Designing a minibinder against a DUF1273 protein

The target is a DUF1273 domain-containing protein from Bacillota.

Target sequence: MRKTCALTGHRELSPDFDKNTLYDRLEEMIRSGCDRFLCGMAAGFDLAALECLVDLREKYRITLVACVPYLGQERGFPEPEKERYRRLMGMCDEKVILAGRYEAGCLLLRNRYMAVRADVVLAYCERGHGGTAYTVRYAQQHGVPVEFVKFHQKKED

The starting binder has 63 residues: QEFLSLPAKGLLSEEIIEALKSFIKETSSSSKKSKYIFISLSPKDGPIVYSIDKNGNIKILKQ

Predicted structure:
Amino acid sequence: MRKTCALTGHRELSPDFDKNTLYDRLEEMIRSGCDRFLCGMAAGFDLAALECLVDLREKYRITLVACVPYLGQERGFPEPEKERYRRLMGMCDEKVILAGRYEAGCLLLRNRYMAVRADVVLAYCERGHGGTAYTVRYAQQHGVPVEFVKFHQKKED
Amino acid sequence: QEFLSLPAKGLLSEEIIEALKSFIKETSSSSKKSKYIFISLSPKDGPIVYSIDKNGNIKILKQ
Repeated sequence: MRKTCALTGHRELSPDFDKNTLYDRLEEMIRSGCDRFLCGMAAGFDLAALECLVDLREKYRITLVACVPYLGQERGFPEPEKERYRRLMGMCDEKVILAGRYEAGCLLLRNRYMAVRADVVLAYCERGHGGTAYTVRYAQQHGVPVEFVKFHQKKED
Repeated sequence: QEFLSLPAKGLLSEEIIEALKSFIKETSSSSKKSKYIFISLSPKDGPIVYSIDKNGNIKILKQ
């Protein structure tokens, strides 16, 4: 009945990235029964998806959960991304903090926390290596289904 | 679950408590109540889950 969706994706968005496509996909997840979303608050896909979900609150009653690997996560972000991070953090209903400061393994712990608490993972994953790929494999190994979002290049012909 | 208000000094370092309070202050909305959870890993005792309210009161959650 109630479903939790965990979000995972790359920090760098390909040139094919399309926020409208992501919005529509997240709306599909909501209509399929997801009313609770876990976000790792990383730059790139995470914050873009969270912005879409904030907009979708105009139409749907959903819970937004920030899963923060360590306090101060945003220190290394570019300045525009720091402002985006703070604004979106203020819009989340729940904040889960996995470490009080950076510690080895805290990013992995955050990813595992999200994967095992989800009923489904929505992944933007174009590579077979890295943190997103690890999270996808971890979810699958624990019986959590993974759905993918893909962005298409604008047709040139 | 029962409200249990505990002083956090024996369970968490002062640096972590101050960091959590600062985070809550920076991320709270005066018009919107947020739920704050901290997960502390201890090699000896395993994970301890804390709830933190908007006033900075900390309590241990039983899962």

The site centers on a target strand, E94 to I97, flanked by loop residues such as L71, D93 and L98 and helical residues such as R57, M89, L109 and Y113. Every structure and binding effect here is inferred by computation rather than observed. Each step alters the incumbent, the leading design at that point. Substitutions always refer to the binder, and the residues they touch belong to the target.

1. What happens to binding with L20I/K33G/I37V? Helical L20 rests on L71, loop residue K33 grazes D93, and I37 pairs its backbone with K95 and I97 while touching V96. Binding probably deteriorates. No reliable pose emerges, so the cause is unclear, though valine may cover V96 less well.

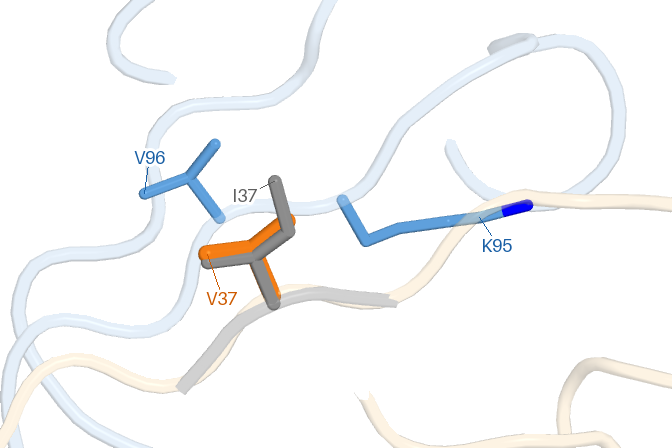
I37V near target K95 and V96, with the old side chain gray, the new one orange and target residues blue. Dashes in these pictures mark polar contacts in a single prediction; some don't hold up in repeat predictions, and the text doesn't count them.

2. How does A19F/K32N/K33Q affect binding strength? Helical A19 skims L71 and G100, while in the loop K32 lies near the similarly charged R57 and K33 brushes D93. Predicted strength falls sharply, and the binder cannot be placed with confidence. Phenylalanine may be too bulky for alanine's space.

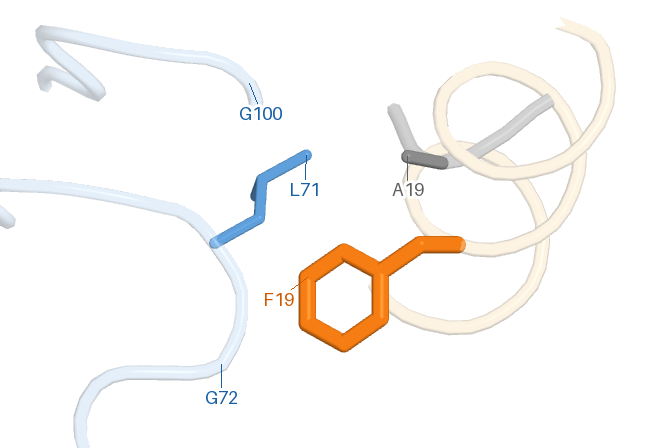
A19F near target L71, G72 and G100.

3. Does F23V/Y36L/I39V outperform the incumbent? Helical F23 nestles among L71, M89, K95 and I97. On the strand, Y36 leans on K95, and I39 pairs with I97 while touching L98 and Y113. No, it is predicted to underperform badly, with no dependable pose. All three side chains shrink, plausibly giving up nonpolar contact.

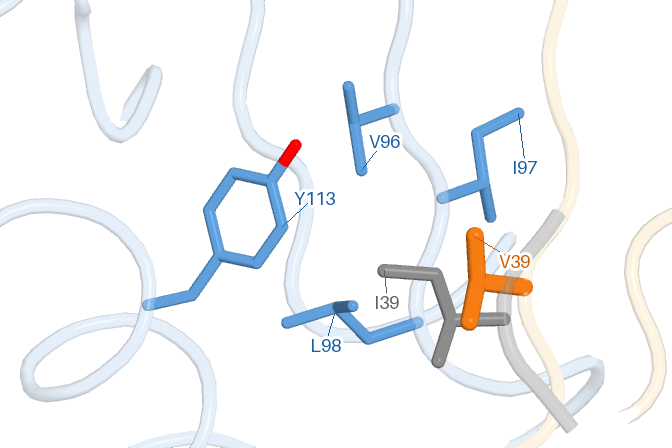
I39V near target V96, I97, L98 and Y113.

4. What becomes of binding with F23S/T27Y/L41F? F23 occupies its largely nonpolar patch, helical T27 touches M89, and strand residue L41 meets L109. Binding probably deteriorates greatly. The pose is uncertain, but a small, polar serine would leave the patch uncovered, and tyrosine might crowd M89.

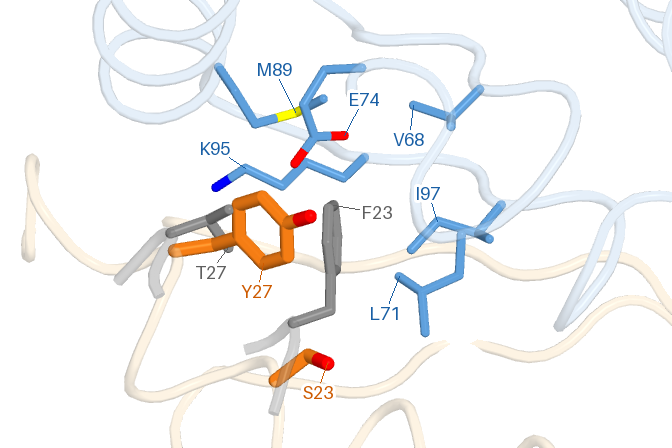
F23S/T27Y near target L71, M89, K95 and I97.

5. What is the impact of F23L/Y36E/I37M? The original residues lie against the patch around M89, against K95 and against V96, respectively. Computed binding strength decreases greatly, with no trustworthy placement. Glutamate could in principle attract K95, but that may not compensate for losing two aromatic rings.

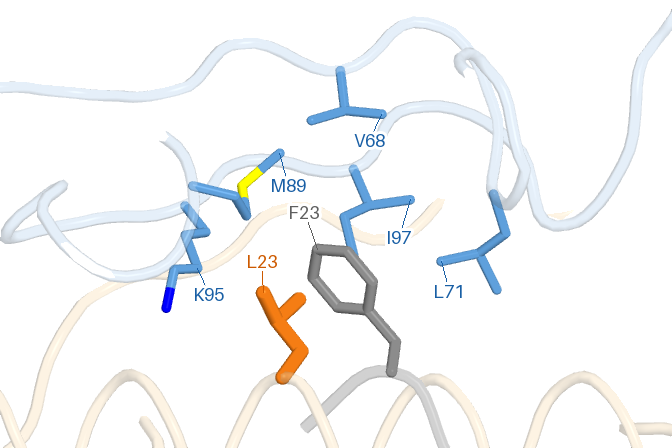
F23L near target L71, M89, K95 and I97.

6. Does E2K/K32R/L41Y beat the incumbent? E2 has no lasting contact, K32 faces the positive R57, and L41 touches L109. Yes, it is predicted to outperform by a wide margin, and becomes the incumbent. R32 remains near R57 but forms a salt bridge with D93 and lies against M91. Y41 reaches L98 as well as L109, while K2 makes no steady contact. Arginine's reach and tyrosine's broad ring probably both help, though this step cannot separate them.

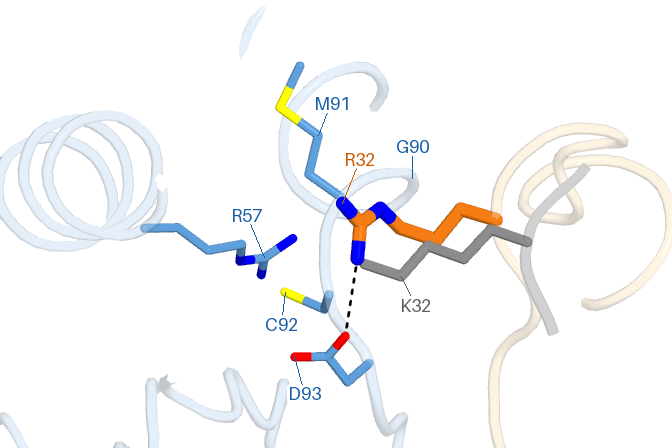
K32R near target R57, M91 and D93.

7. What happens to binding with I24V/S29N/L61I? These helix, loop and strand positions, respectively, all lack steady target contacts. Binding probably improves, and this variant takes over as incumbent. N29 lightly touches G90 and M91, and R32 now rests against R57, while V24 and I61 stay out of contact. The loop may settle better, but such small changes explain little.

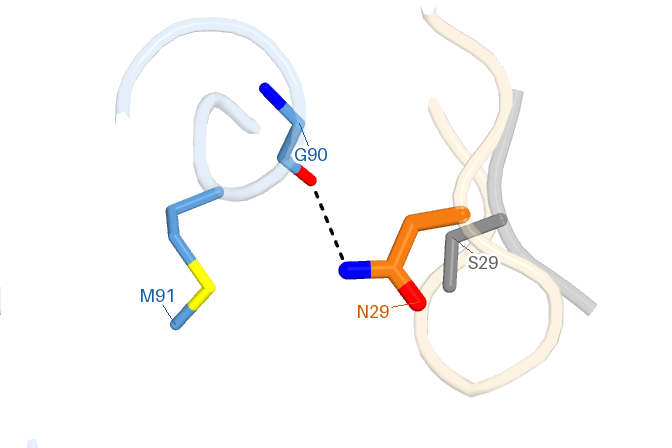
S29N near target G90 and M91.

8. How does binding strength respond to F23L/K33Y/Y36F? F23 sits between L71, M89, K95 and I97, K33 grazes D93, and Y36 touches K95. Predicted strength drops steeply, and no convincing pose is found. F23L is shared with step 5, suggesting that leucine cannot stand in for the ring, although it is never tested alone.

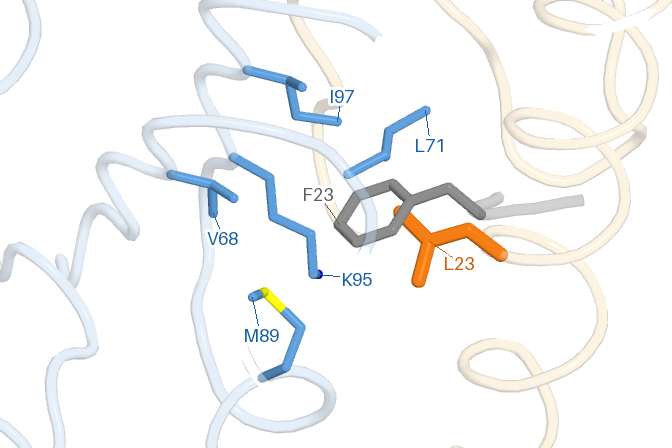
F23L near target V68, L71, M89, K95 and I97.

9. Does K21Q/S51E/K54S outperform the incumbent? None of these residues, in a helix, a strand and a loop, engages the target steadily. No, the two are predicted to perform alike, and the incumbent stays. The replacements make no lasting contacts either, which probably explains why the shift in charge matters little.

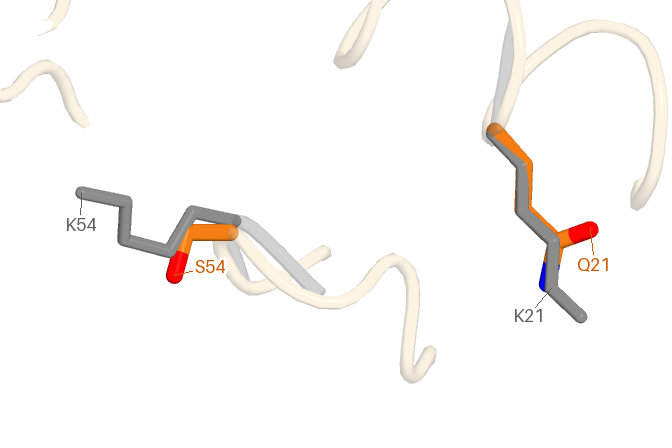
K21Q/K54S, with no target residue close enough to draw.

10. What does F23D/R32S/Y41K do to binding? F23 covers its patch, R32 forms the salt bridge to D93, and Y41 rests on L109. Binding probably deteriorates severely, and the pose is unresolved. Two charges arrive at largely nonpolar surfaces, and serine cannot form the salt bridge, so any of the three could contribute.

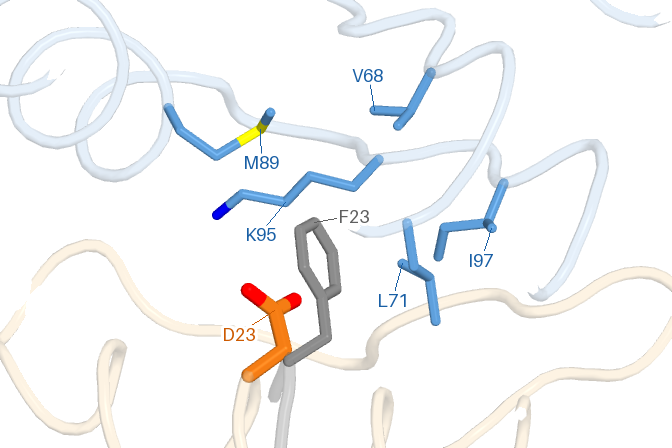
F23D near target L71, M89, K95 and I97, with the variant laid onto the earlier design's pose.

11. What is the effect of K35R/I37V/Y41L? Strand residue K35 pairs its backbone with D93 and K95 and lies along E94, I37 touches V96, and Y41 touches L109. Modelled binding strength decreases. The backbone hydrogen bonds survive and L41 still meets L109, but R35 loses E94 and V37 loses V96. Strand pairing apparently needs support from well-fitted side chains.

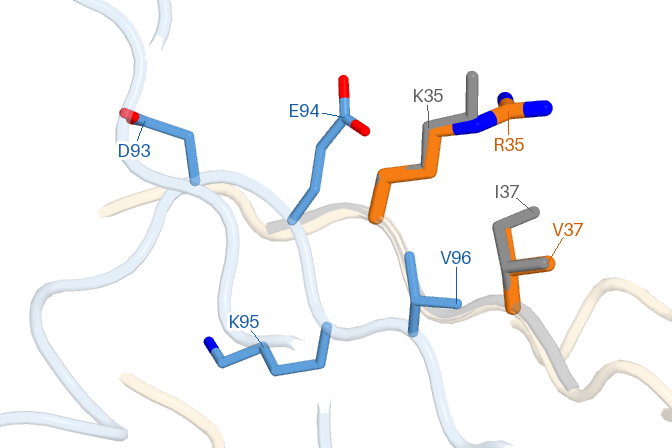
K35R/I37V near target D93, E94, K95 and V96.

12. Does R32K/F38T/Y41T surpass the incumbent? R32 engages R57, M91 and D93, strand residue F38 covers I97 and A99, and Y41 meets L109. No, it is predicted to fall far short, without a credible pose. Threonines offer much less nonpolar surface than rings, and lysine made no bridge to D93 in the starting design.

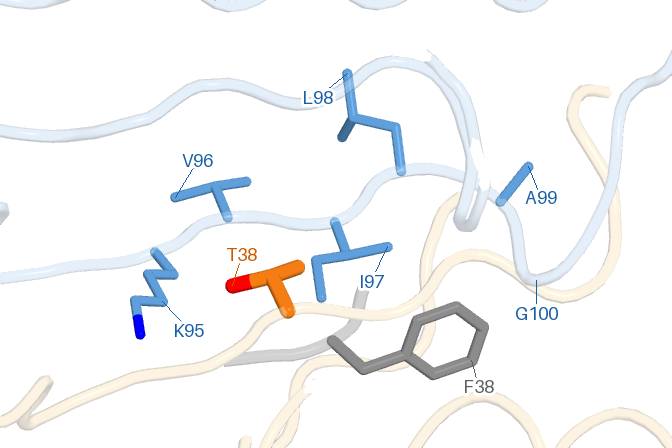
F38T near target V96, I97, L98 and A99.

13. What happens to binding with R32E/S34Y/K35E? R32 bridges to D93, loop residue S34 hydrogen-bonds to K95, and K35 lies along E94. Binding probably deteriorates greatly. E32 loses steady contact, and E35 keeps its backbone pairing but puts negative charge beside E94. Y34 trades K95 for a hydrogen bond to the G90 backbone and contact with C92 and D93. The charge reversals likely suit this acidic stretch poorly.

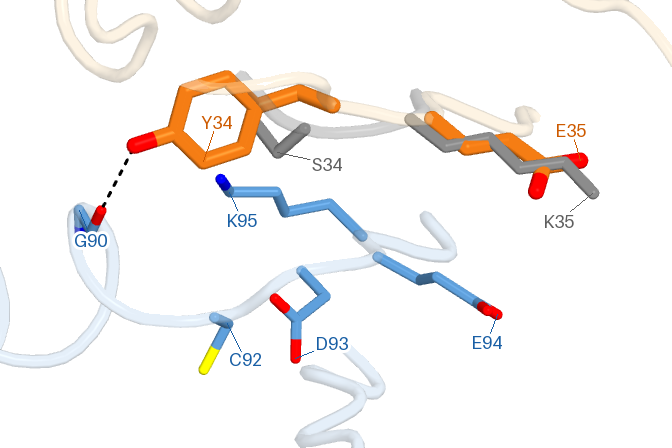
S34Y/K35E near target G90, C92, D93, E94 and K95.

14. How does Y36F/I39R/Y41G change binding strength? Y36 touches K95, I39 lies against V96, L98 and Y113, and Y41 meets L109. Predicted strength decreases. F36 and R39 preserve the old contacts, but R39 approaches the positive R117. G41 loses L109, and binder L20 slips off I97. Repulsion and lost packing are both plausible causes.

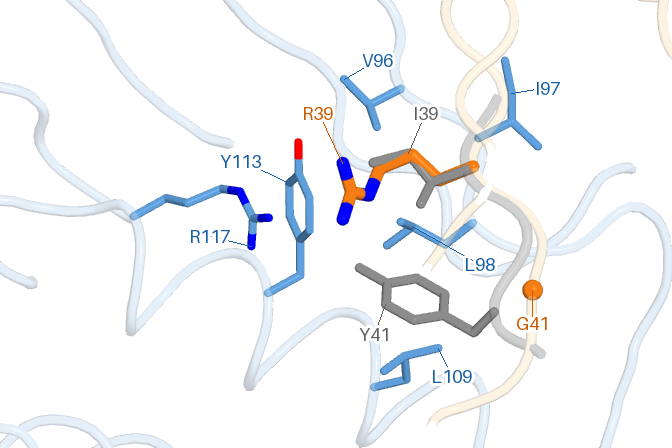
I39R/Y41G near target L98, L109, Y113 and R117.

15. Does N29S/Y41F/D45N outperform the incumbent? N29 brushes G90 and M91, Y41 touches L109, and strand residue D45 has no steady partner. No, they are predicted to perform alike, so the incumbent remains. F41 reaches L98 and L109, S29 and N45 make no lasting contact, and R32 no longer rests against R57. Tyrosine's hydroxyl seems dispensable, unless small gains and losses cancel.

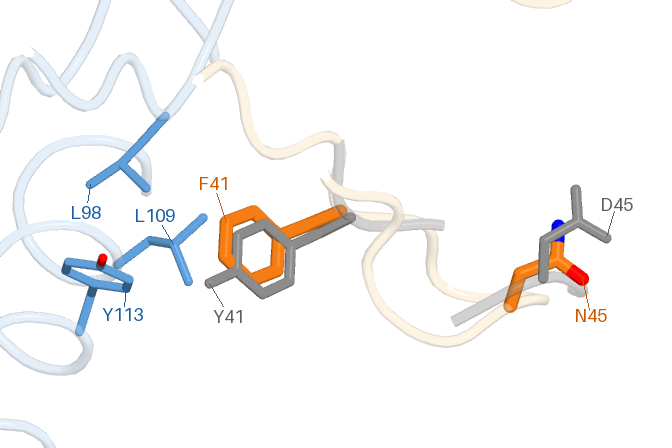
Y41F/D45N, with target L98, L109 and Y113.

16. What becomes of binding with K33N/K35G/Y41F? K33 grazes D93, K35 lies along E94, and Y41 meets L109. Binding probably deteriorates. N33 still grazes D93 and F41 touches L98 and L109, while G35 keeps the backbone pairing but loses E94. Since Y41F appeared tolerated in step 15, suspicion falls on the lost lysines, especially K35, as glycine also tends to loosen strands.

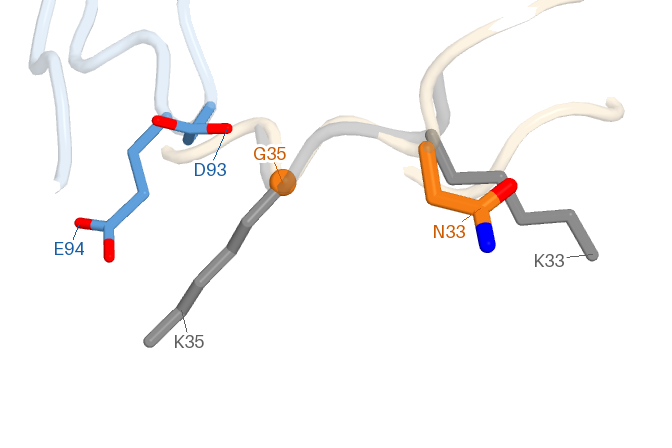
K35G/K33N near target D93 and E94.

The best design comes from step 7 and carries E2K/I24V/S29N/K32R/L41Y/L61I. It is predicted to bind far better than the start, with a confidently modelled interface that also includes a salt bridge from binder E15 to target R101.

Final sequence: QKFLSLPAKGLLSEEIIEALKSFVKETSNSSRKSKYIFISYSPKDGPIVYSIDKNGNIKIIKQ

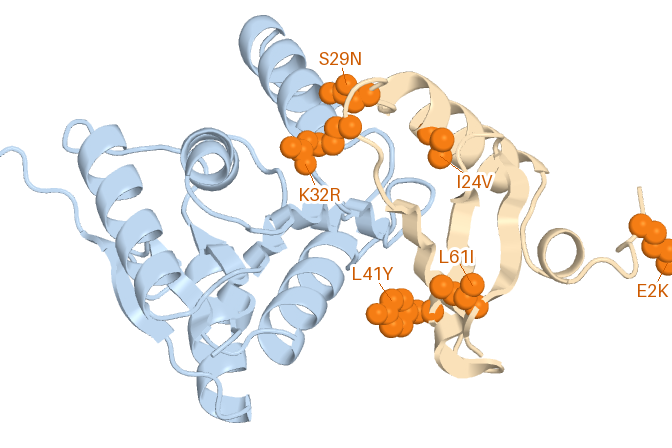
The whole final complex, with the target pale blue, the binder pale orange and side chains that differ from the start as orange spheres.

What does this target want? The predictions favor a binder strand that pairs through positions 35, 37 and 39 with the target backbone from D93 to I97. Along it, they favor lysine at 35 beside E94, isoleucines at 37 and 39 over V96, L98 and Y113, phenylalanine at 38 over I97 and A99, and tyrosine or phenylalanine at 41 against L109. From the helix, they favor F23 in the patch formed by L71, M89, K95 and I97, flanked by L20 and T27. From the loop, they favor arginine at 32 reaching D93.

They disfavor smaller or polar residues at 23, 38 and 41, negative charge near D93 and E94, and positive charge near R117. Because substitutions always came in groups, each single preference remains an inference.